Antibody variants against the Bacillota RQC P-site tRNA stabilizing factor

Target sequence: MRIDKFLKVSRLVKRRPIAKEMADQGRIKVNGRVVKSSYDVKVGDVIEVGYGKRQIKAKVRNIRETTKKSEASELYELID

Starting antibody Fv, heavy and light variable domains: VH: EVQLVQSGAEVKKPGSSVKVSCKASGGTVNVYLYSWVRQAPGQGLEWMGGILRINGTPNYAQKFQGRVTITADESTSTAYMELSSLRSEDTAVYYCARLDIPTPDDDSESWGQGTLVTVSS VL: NFMLTQPHSVSESPGKTVTISCTRSSGSIGSNSVYWYQQRPGSAPTTVIYRNDKRPSGVPDRFSGSIDSSSNSASLTISGLKTEDEADYYCQSGDFLSNTDVFGGGTKLTVL

The predicted pose of the binder on its target:
Amino acid sequence: MRIDKFLKVSRLVKRRPIAKEMADQGRIKVNGRVVKSSYDVKVGDVIEVGYGKRQIKAKVRNIRETTKKSEASELYELID
Amino acid sequence: EVQLVQSGAEVKKPGSSVKVSCKASGGTVNVYLYSWVRQAPGQGLEWMGGILRINGTPNYAQKFQGRVTITADESTSTAYMELSSLRSEDTAVYYCARLDIPTPDDDSESWGQGTLVTVSS
Amino acid sequence: NFMLTQPHSVSESPGKTVTISCTRSSGSIGSNSVYWYQQRPGSAPTTVIYRNDKRPSGVPDRFSGSIDSSSNSASLTISGLKTEDEADYYCQSGDFLSNTDVFGGGTKLTVL
Repeated sequence: MRIDKFLKVSRLVKRRPIAKEMADQGRIKVNGRVVKSSYDVKVGDVIEVGYGKRQIKAKVRNIRETTKKSEASELYELID
Repeated sequence: EVQLVQSGAEVKKPGSSVKVSCKASGGTVNVYLYSWVRQAPGQGLEWMGGILRINGTPNYAQKFQGRVTITADESTSTAYMELSSLRSEDTAVYYCARLDIPTPDDDSESWGQGTLVTVSS
Repeated sequence: NFMLTQPHSVSESPGKTVTISCTRSSGSIGSNSVYWYQQRPGSAPTTVIYRNDKRPSGVPDRFSGSIDSSSNSASLTISGLKTEDEADYYCQSGDFLSNTDVFGGGTKLTVL
């Protein structure tokens, strides 16, 4: 699954175009490396999304094409 | 470069609600955070909560959880803070701030002029 | 949840150097960015240090920020003090995991 879609389905990002813009600006890392919006996400990947005062660091637990809002947090584990 | 203009001062009765607006102009960055901060007379700054553009999910200080609602409208470039069940100790100047993150390693922060909310009977 | 502790007031003469401390009660000061704000009477705050030690455009280079992991604290240092530096100063830090922020209690700087 493309990382821009994963970020949207997991609701770490509100809309897929925002996720694409962030990736194009070098704001998304996977396993310590900057990735493009087309990066193919794998279970166990560590995704980092930086927001200045905020940072989201998440380990991918599951990959699903569609997810209910109440289940979105099951796709990842927030880590320190 | 980003300019923030807040709604005008308000006088409220205990038990009512207030909704303060914060209109942004001049910003071109697609990654930004709004924060709401209040200052009671003669007191320090107190963080109430914030909202990220990217996920649209607000975060609140525990003290205000259940009384505060923070939203943002991208079409009008306006953030809102609503505080319910007002009491006299909620009398304060309410500030909005916007942090623009133009690159992963850089920030630009702007503050609104403040909105005085007076809660009295 | 944590607190940021600042001295209530500091004073120093024009041309001298002052340092304002900001001590974190729990969690590491180095794990979250520290911001410093100046507030003059009757005015909104302005950012004078972001991300521990960086200055916004227009902030004089006599303002500097630092982190000390051994004391779990941040510091704002103002050299070459001017009377215009007389203001309240606040530190801010947060918890990235919960996406929450905390301000220090504030420090009144008097330039005598």

The site on this stabilizing factor spans a helix bearing I18, E21, M22 and Q25, its flanking loops with K14, R15 and R27, the strands and turn from V49 to I56, and the tail ending at D80. It mixes positive charges with nonpolar surface.

All structures here, and all verdicts on binding, are computed rather than measured. Antibody residues are marked heavy or light and numbered sequentially along each chain. Each step alters the reference, the best design so far. At first this is the starting Fv, which cannot be placed reliably on the target.

Step 1. What does heavy E109N, in CDR-H3, do to binding? Prediction: It is expected to hurt. The replacement removes a negative charge, which might matter beside a basic site, but neither design has a dependable pose in which to check that idea.

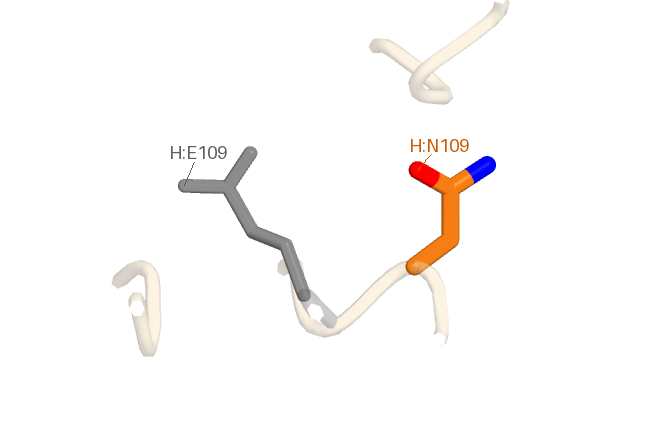
Heavy E109N, with the old side chain gray and the new one orange; target residues, blue in other close-ups, are too distant to appear. These views use one predicted model apiece and draw its polar contacts as dashes; the description keeps to bonds found in a majority of the models.

Step 2. How does light L97I, in CDR-L3, fare? Prediction: It is predicted to be harmless, with no gain, so the reference stays. The side chain keeps its size and nonpolar character, and the binding mode remains uncertain.

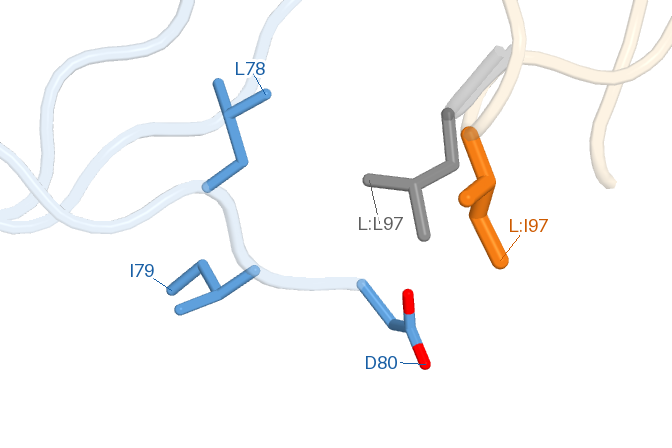
Light L97I with target L78, I79 and D80.

Step 3. What follows from light F96Y, also in CDR-L3? Prediction: Predicted affinity is about unchanged, and the replacement is not kept. The aromatic ring gains a hydroxyl, but no contacts can be trusted for either version.

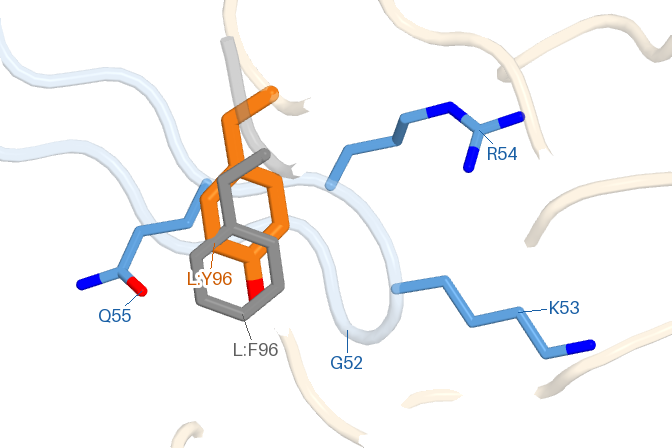
Light F96Y with target G52, K53, R54 and Q55.

Step 4. What is the effect of heavy V31F, in CDR-H1? Prediction: Predicted affinity increases greatly, and this variant becomes the reference. The complex now has a well-defined pose, with heavy F31 lying against target R27. A broad ring can plausibly cover an arginine side chain in a way that the short valine cannot.

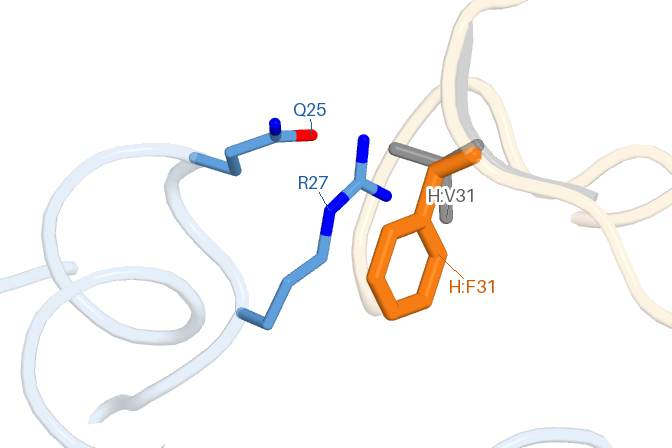
Heavy V31F with target Q25 and R27.

Step 5. How does light N99Q, in CDR-L3, compare with the reference? Prediction: It is an equally good predicted binder, and asparagine stays. Both amides make a backbone hydrogen bond to target R54. The longer glutamine adds another hydrogen bond to that arginine and touches target Y51, without evident benefit.

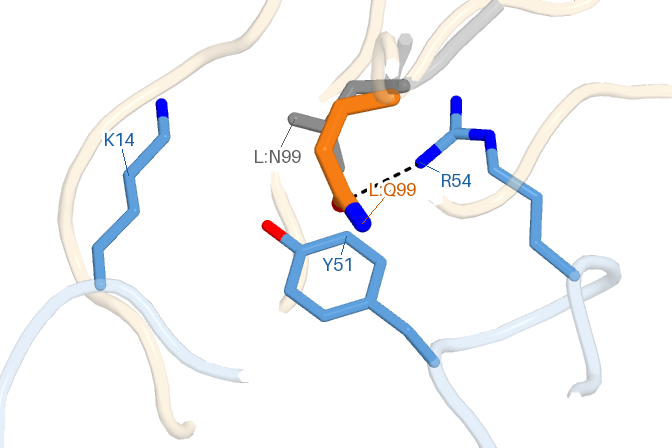
Light N99Q with target K14, Y51 and R54.

Step 6. What happens with light Y35V, in CDR-L1? Prediction: It is predicted to be very harmful. The tyrosine rests against target K53, whereas valine hardly reaches it, and the antibody adopts a different pose. The ring probably supports the lysine's long hydrocarbon stem and helps set the orientation.

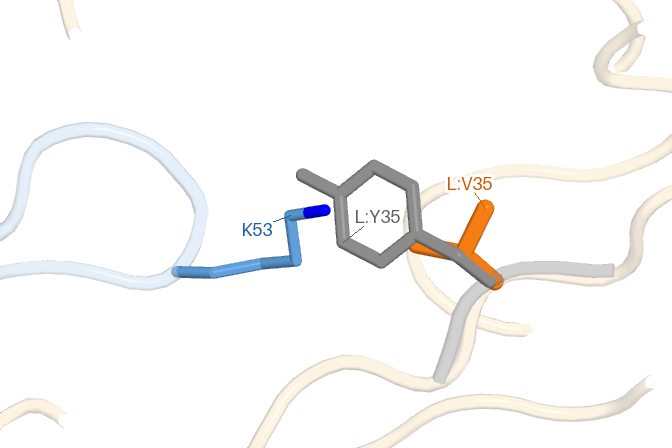
Light Y35V with target K53.

Step 7. Where does light D101Y, in CDR-L3, leave the design? Prediction: The variant is a far poorer predicted binder. The aspartate's salt bridge to target R54 is removed, and no reliable pose remains. Lost charge, added bulk or both could be responsible.

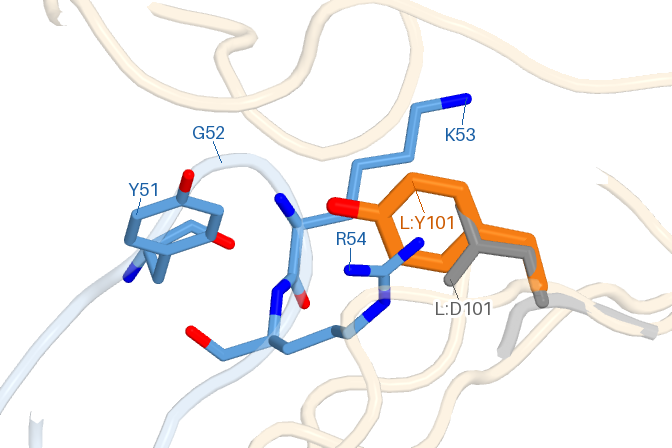
Light D101Y with target Y51, G52, K53 and R54.

Step 8. What does heavy I101F, in CDR-H3, do? Prediction: Predicted affinity decreases. Phenylalanine keeps the backbone hydrogen bond to target R27 and the contact with target G52, and also reaches target Y51. Despite small additions elsewhere, heavy I54 leaves target M22, heavy D105 loses its salt bridge to target K29, and light S33 loses a backbone hydrogen bond to target Q55. Accommodating the ring may shift the surrounding loops.

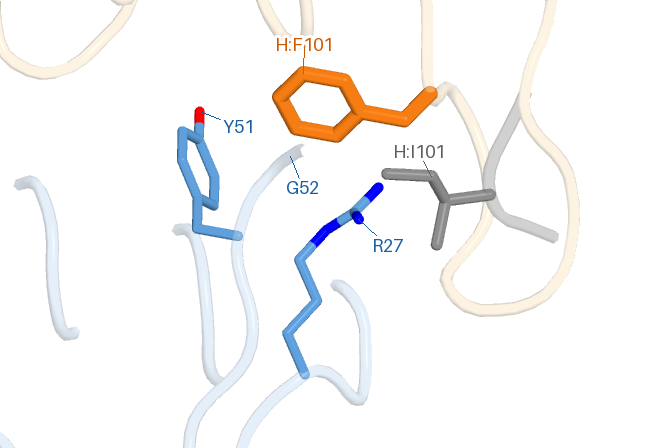
Heavy I101F with target R27, Y51 and G52.

Step 9. How does heavy F31Q fare? Prediction: It is expected to hurt. The pose changes, and glutamine lies against target Y51 where phenylalanine lay against target R27. Taken with the valine result, this suggests that the position needs a large nonpolar face.

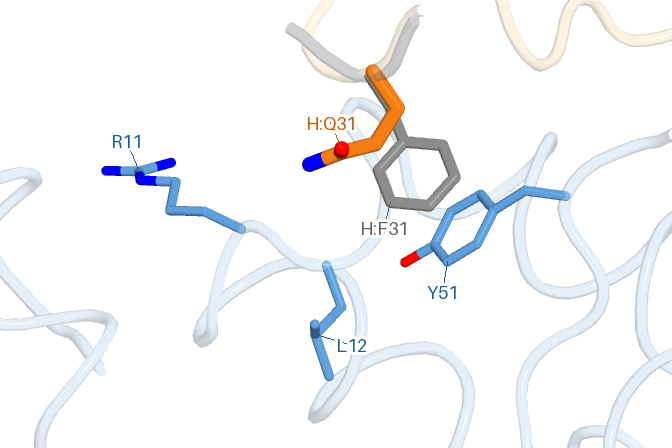
Heavy F31Q with target R11, L12 and Y51.

Step 10. What follows from heavy I101L? Prediction: It is predicted to be harmless, and the reference stands. Leucine retains the backbone bond to target R27 and trades target G52 for Y51, while heavy F31 gains target Q25 and Y51. The contacts with target M22 and K29 disappear as in step 8, so those losses alone are unlikely to explain the phenylalanine result.

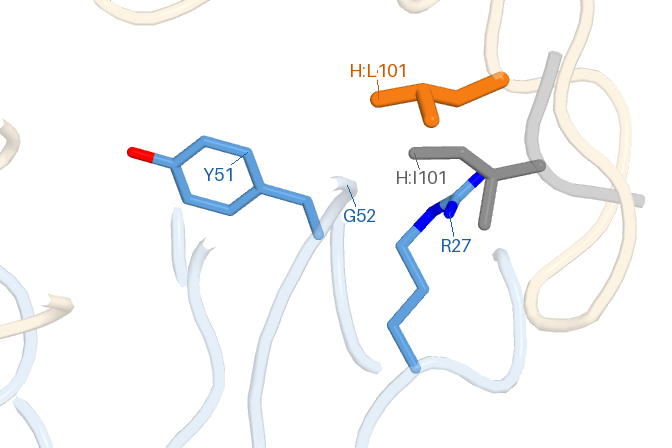
Heavy I101L with target R27, Y51 and G52.

Step 11. What is the effect of heavy P102W, in CDR-H3? Prediction: Predicted affinity decreases sharply. Proline only grazes target R27, while tryptophan makes a backbone hydrogen bond to it, and light S33 loses its bond to target Q55. These contacts do not explain so large a drop. Proline's rigid ring may be shaping the loop.

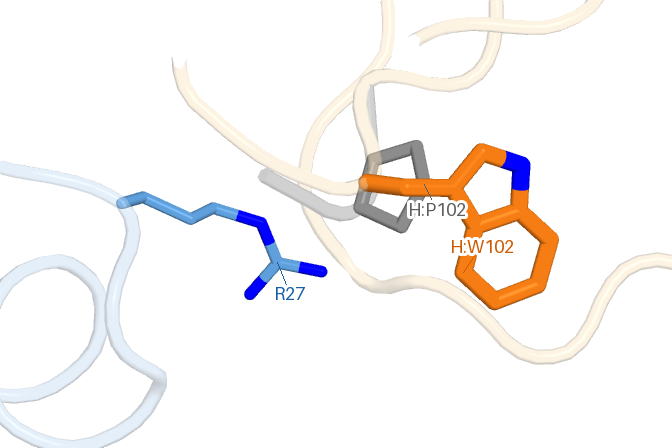
Heavy P102W with target R27.

Step 12. How does heavy N55D, in CDR-H2, compare? Prediction: It gives a better predicted binder, which becomes the reference. Aspartate preserves the contact with target I18 and the hydrogen bond to target Y51, adds packing against that tyrosine, and forms a salt bridge with target K14. Heavy P104 also meets target K29. The likely advantage is a negative charge beside a basic loop with almost no change of shape.

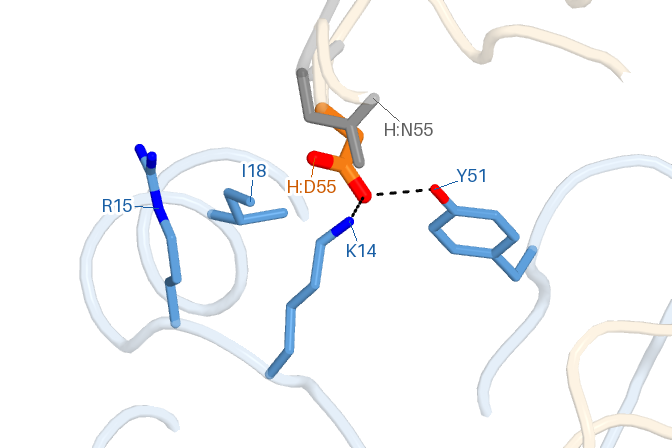
Heavy N55D with target K14, R15, I18 and Y51.

Step 13. What happens with heavy L52H, also in CDR-H2? Prediction: It is predicted to be harmful. Both side chains sit against target Y51, but the more polar histidine may suit that ring less well. A backbone hydrogen bond from heavy P102 to target R27 is also lost.

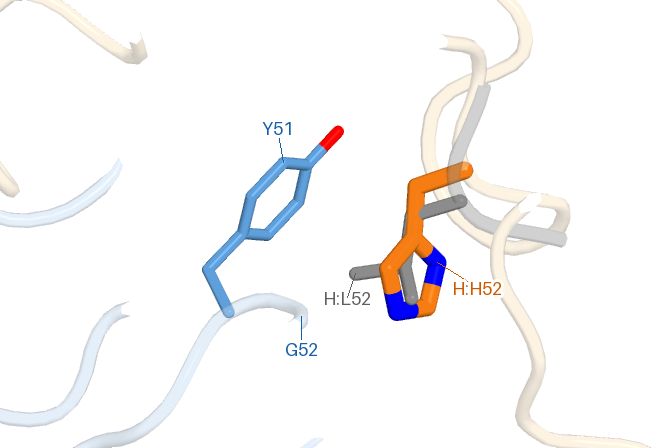
Heavy L52H with target Y51 and G52.

Step 14. What does heavy T103N, in CDR-H3, do? Prediction: It is expected to hurt badly. Either residue merely brushes target R27, so the cause is probably indirect, perhaps an altered loop shape. Over in CDR-H2, heavy I54 parts from target M22, and heavy D55 loses both its contact with target I18 and its hydrogen bond to target Y51.

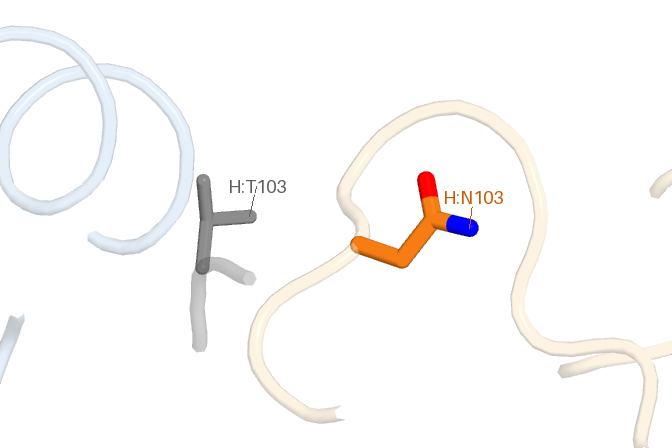
Heavy T103N, with no target residue near enough to draw.

Step 15. How does heavy T57E+I101M, spanning CDR-H2 and CDR-H3, fare? Prediction: The pair is predicted to be helpful, and both replacements enter the reference. Heavy residue 57 stays peripheral, skimming target K14 and R15 instead of K14 and Y51, where its new charge may be attractive. Methionine keeps the backbone bond to target R27 and moves its packing from target G52 to Y51. Heavy F31 gains target Q25 and Y51, heavy I54 shifts from target M22 to I18, and heavy D55 lets go of target Y51. Neither replacement is tested alone, so the credit cannot be divided.

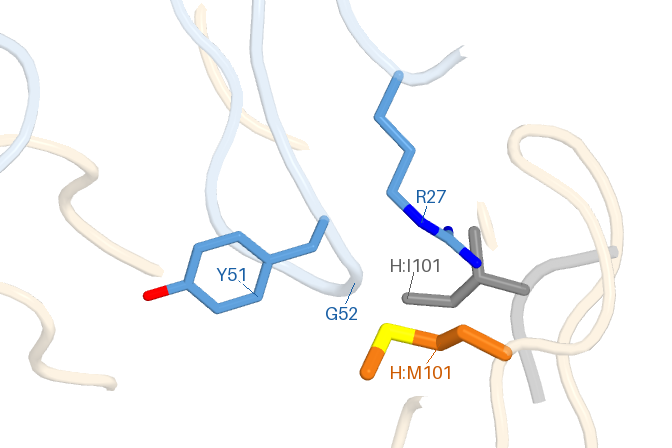
Heavy I101M with target R27, Y51 and G52.

Step 16. What follows from light G94Q, in CDR-L3? Prediction: The result is a much poorer predicted binder. Glycine's backbone hydrogen bonds to the backbone of target K53. Glutamine gives up that bond and leans on target K53 and R54, while heavy F31 and M101 both lose target Y51. A side chain here seems to prevent the main chains from approaching closely.

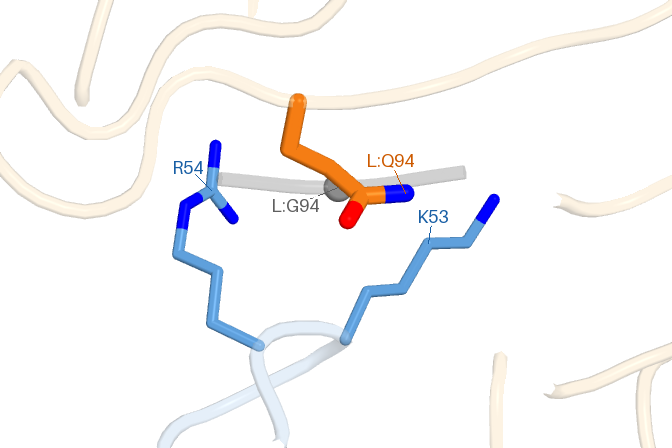
Light G94Q with target K53 and R54.

Step 17. What is the effect of heavy T103S + light S31T, in CDR-H3 and CDR-L1? Prediction: Together they are expected to hurt. Heavy S103 gains a backbone hydrogen bond to target R27, but light T31 loses the serine's hydrogen bond to target D80 and makes only glancing contacts. Target Y51 regains heavy D55 while losing heavy F31 and M101. Either replacement could account for the decline.

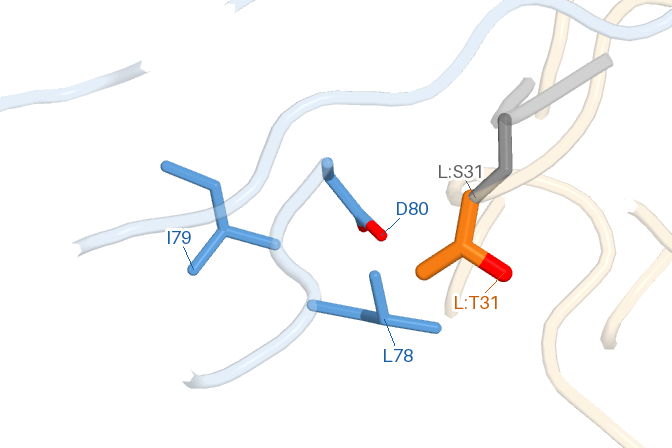
Light S31T with target L78, I79 and D80.

Step 18. How does light D101T compare? Prediction: Predicted affinity decreases. Threonine still touches target K53 but cannot form the salt bridge with target R54. Light S33 and G94 also lose their bonds to the backbone of target K53. Since tyrosine and the much smaller threonine both fare worse than aspartate, the charge itself probably matters.

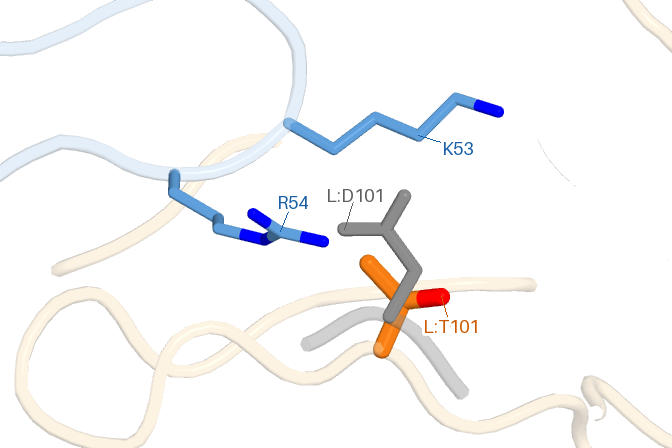
Light D101T with target K53 and R54.

The best design overall is the reference from step 15, carrying heavy V31F+N55D+T57E+I101M and an unchanged light chain. It is a far better predicted binder than the start, with a confidently modelled interface.

Its sequence: VH: EVQLVQSGAEVKKPGSSVKVSCKASGGTVNFYLYSWVRQAPGQGLEWMGGILRIDGEPNYAQKFQGRVTITADESTSTAYMELSSLRSEDTAVYYCARLDMPTPDDDSESWGQGTLVTVSS VL: NFMLTQPHSVSESPGKTVTISCTRSSGSIGSNSVYWYQQRPGSAPTTVIYRNDKRPSGVPDRFSGSIDSSSNSASLTISGLKTEDEADYYCQSGDFLSNTDVFGGGTKLTVL

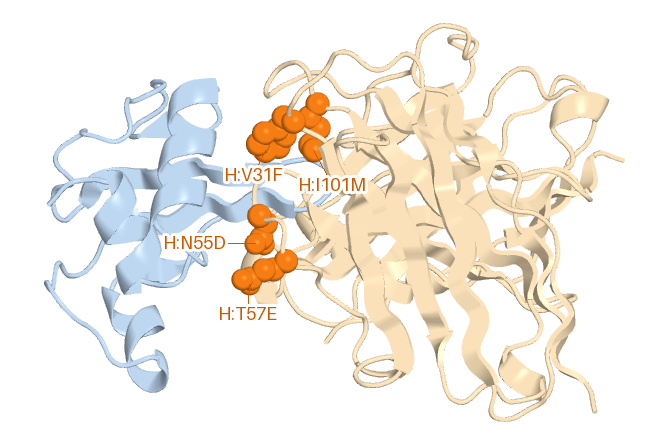
The final complex, with the target pale blue, the antibody pale orange and side chains that differ from the start as orange spheres.

On the heavy chain, the predictions favor an aromatic ring at position 31, spanning target M22, Q25, R27 and Y51, and an acid at position 55, pairing with target K14 and R15. Against target Y51 they prefer leucine to histidine at heavy 52, and a nonaromatic hydrophobic side chain at heavy 101. Heavy M101 and E57 are supported only as a pair.

The favored light chain surrounds the target's K53 and R54 turn, with a ring at light 35, glycine at light 94 and an acid at light 101. Heavy E109 adds a salt bridge to target K53, which may explain step 1. Light F96 covers target L12 and much of the stretch from V49 to I56, and light S28 and S31 hydrogen bond to target D80.

The predictions argue against neutralizing the salt-bridging acids, shrinking the rings at heavy 31 and light 35, or putting larger residues in place of light G94, heavy P102 or heavy T103, even when the replacement brings new contacts.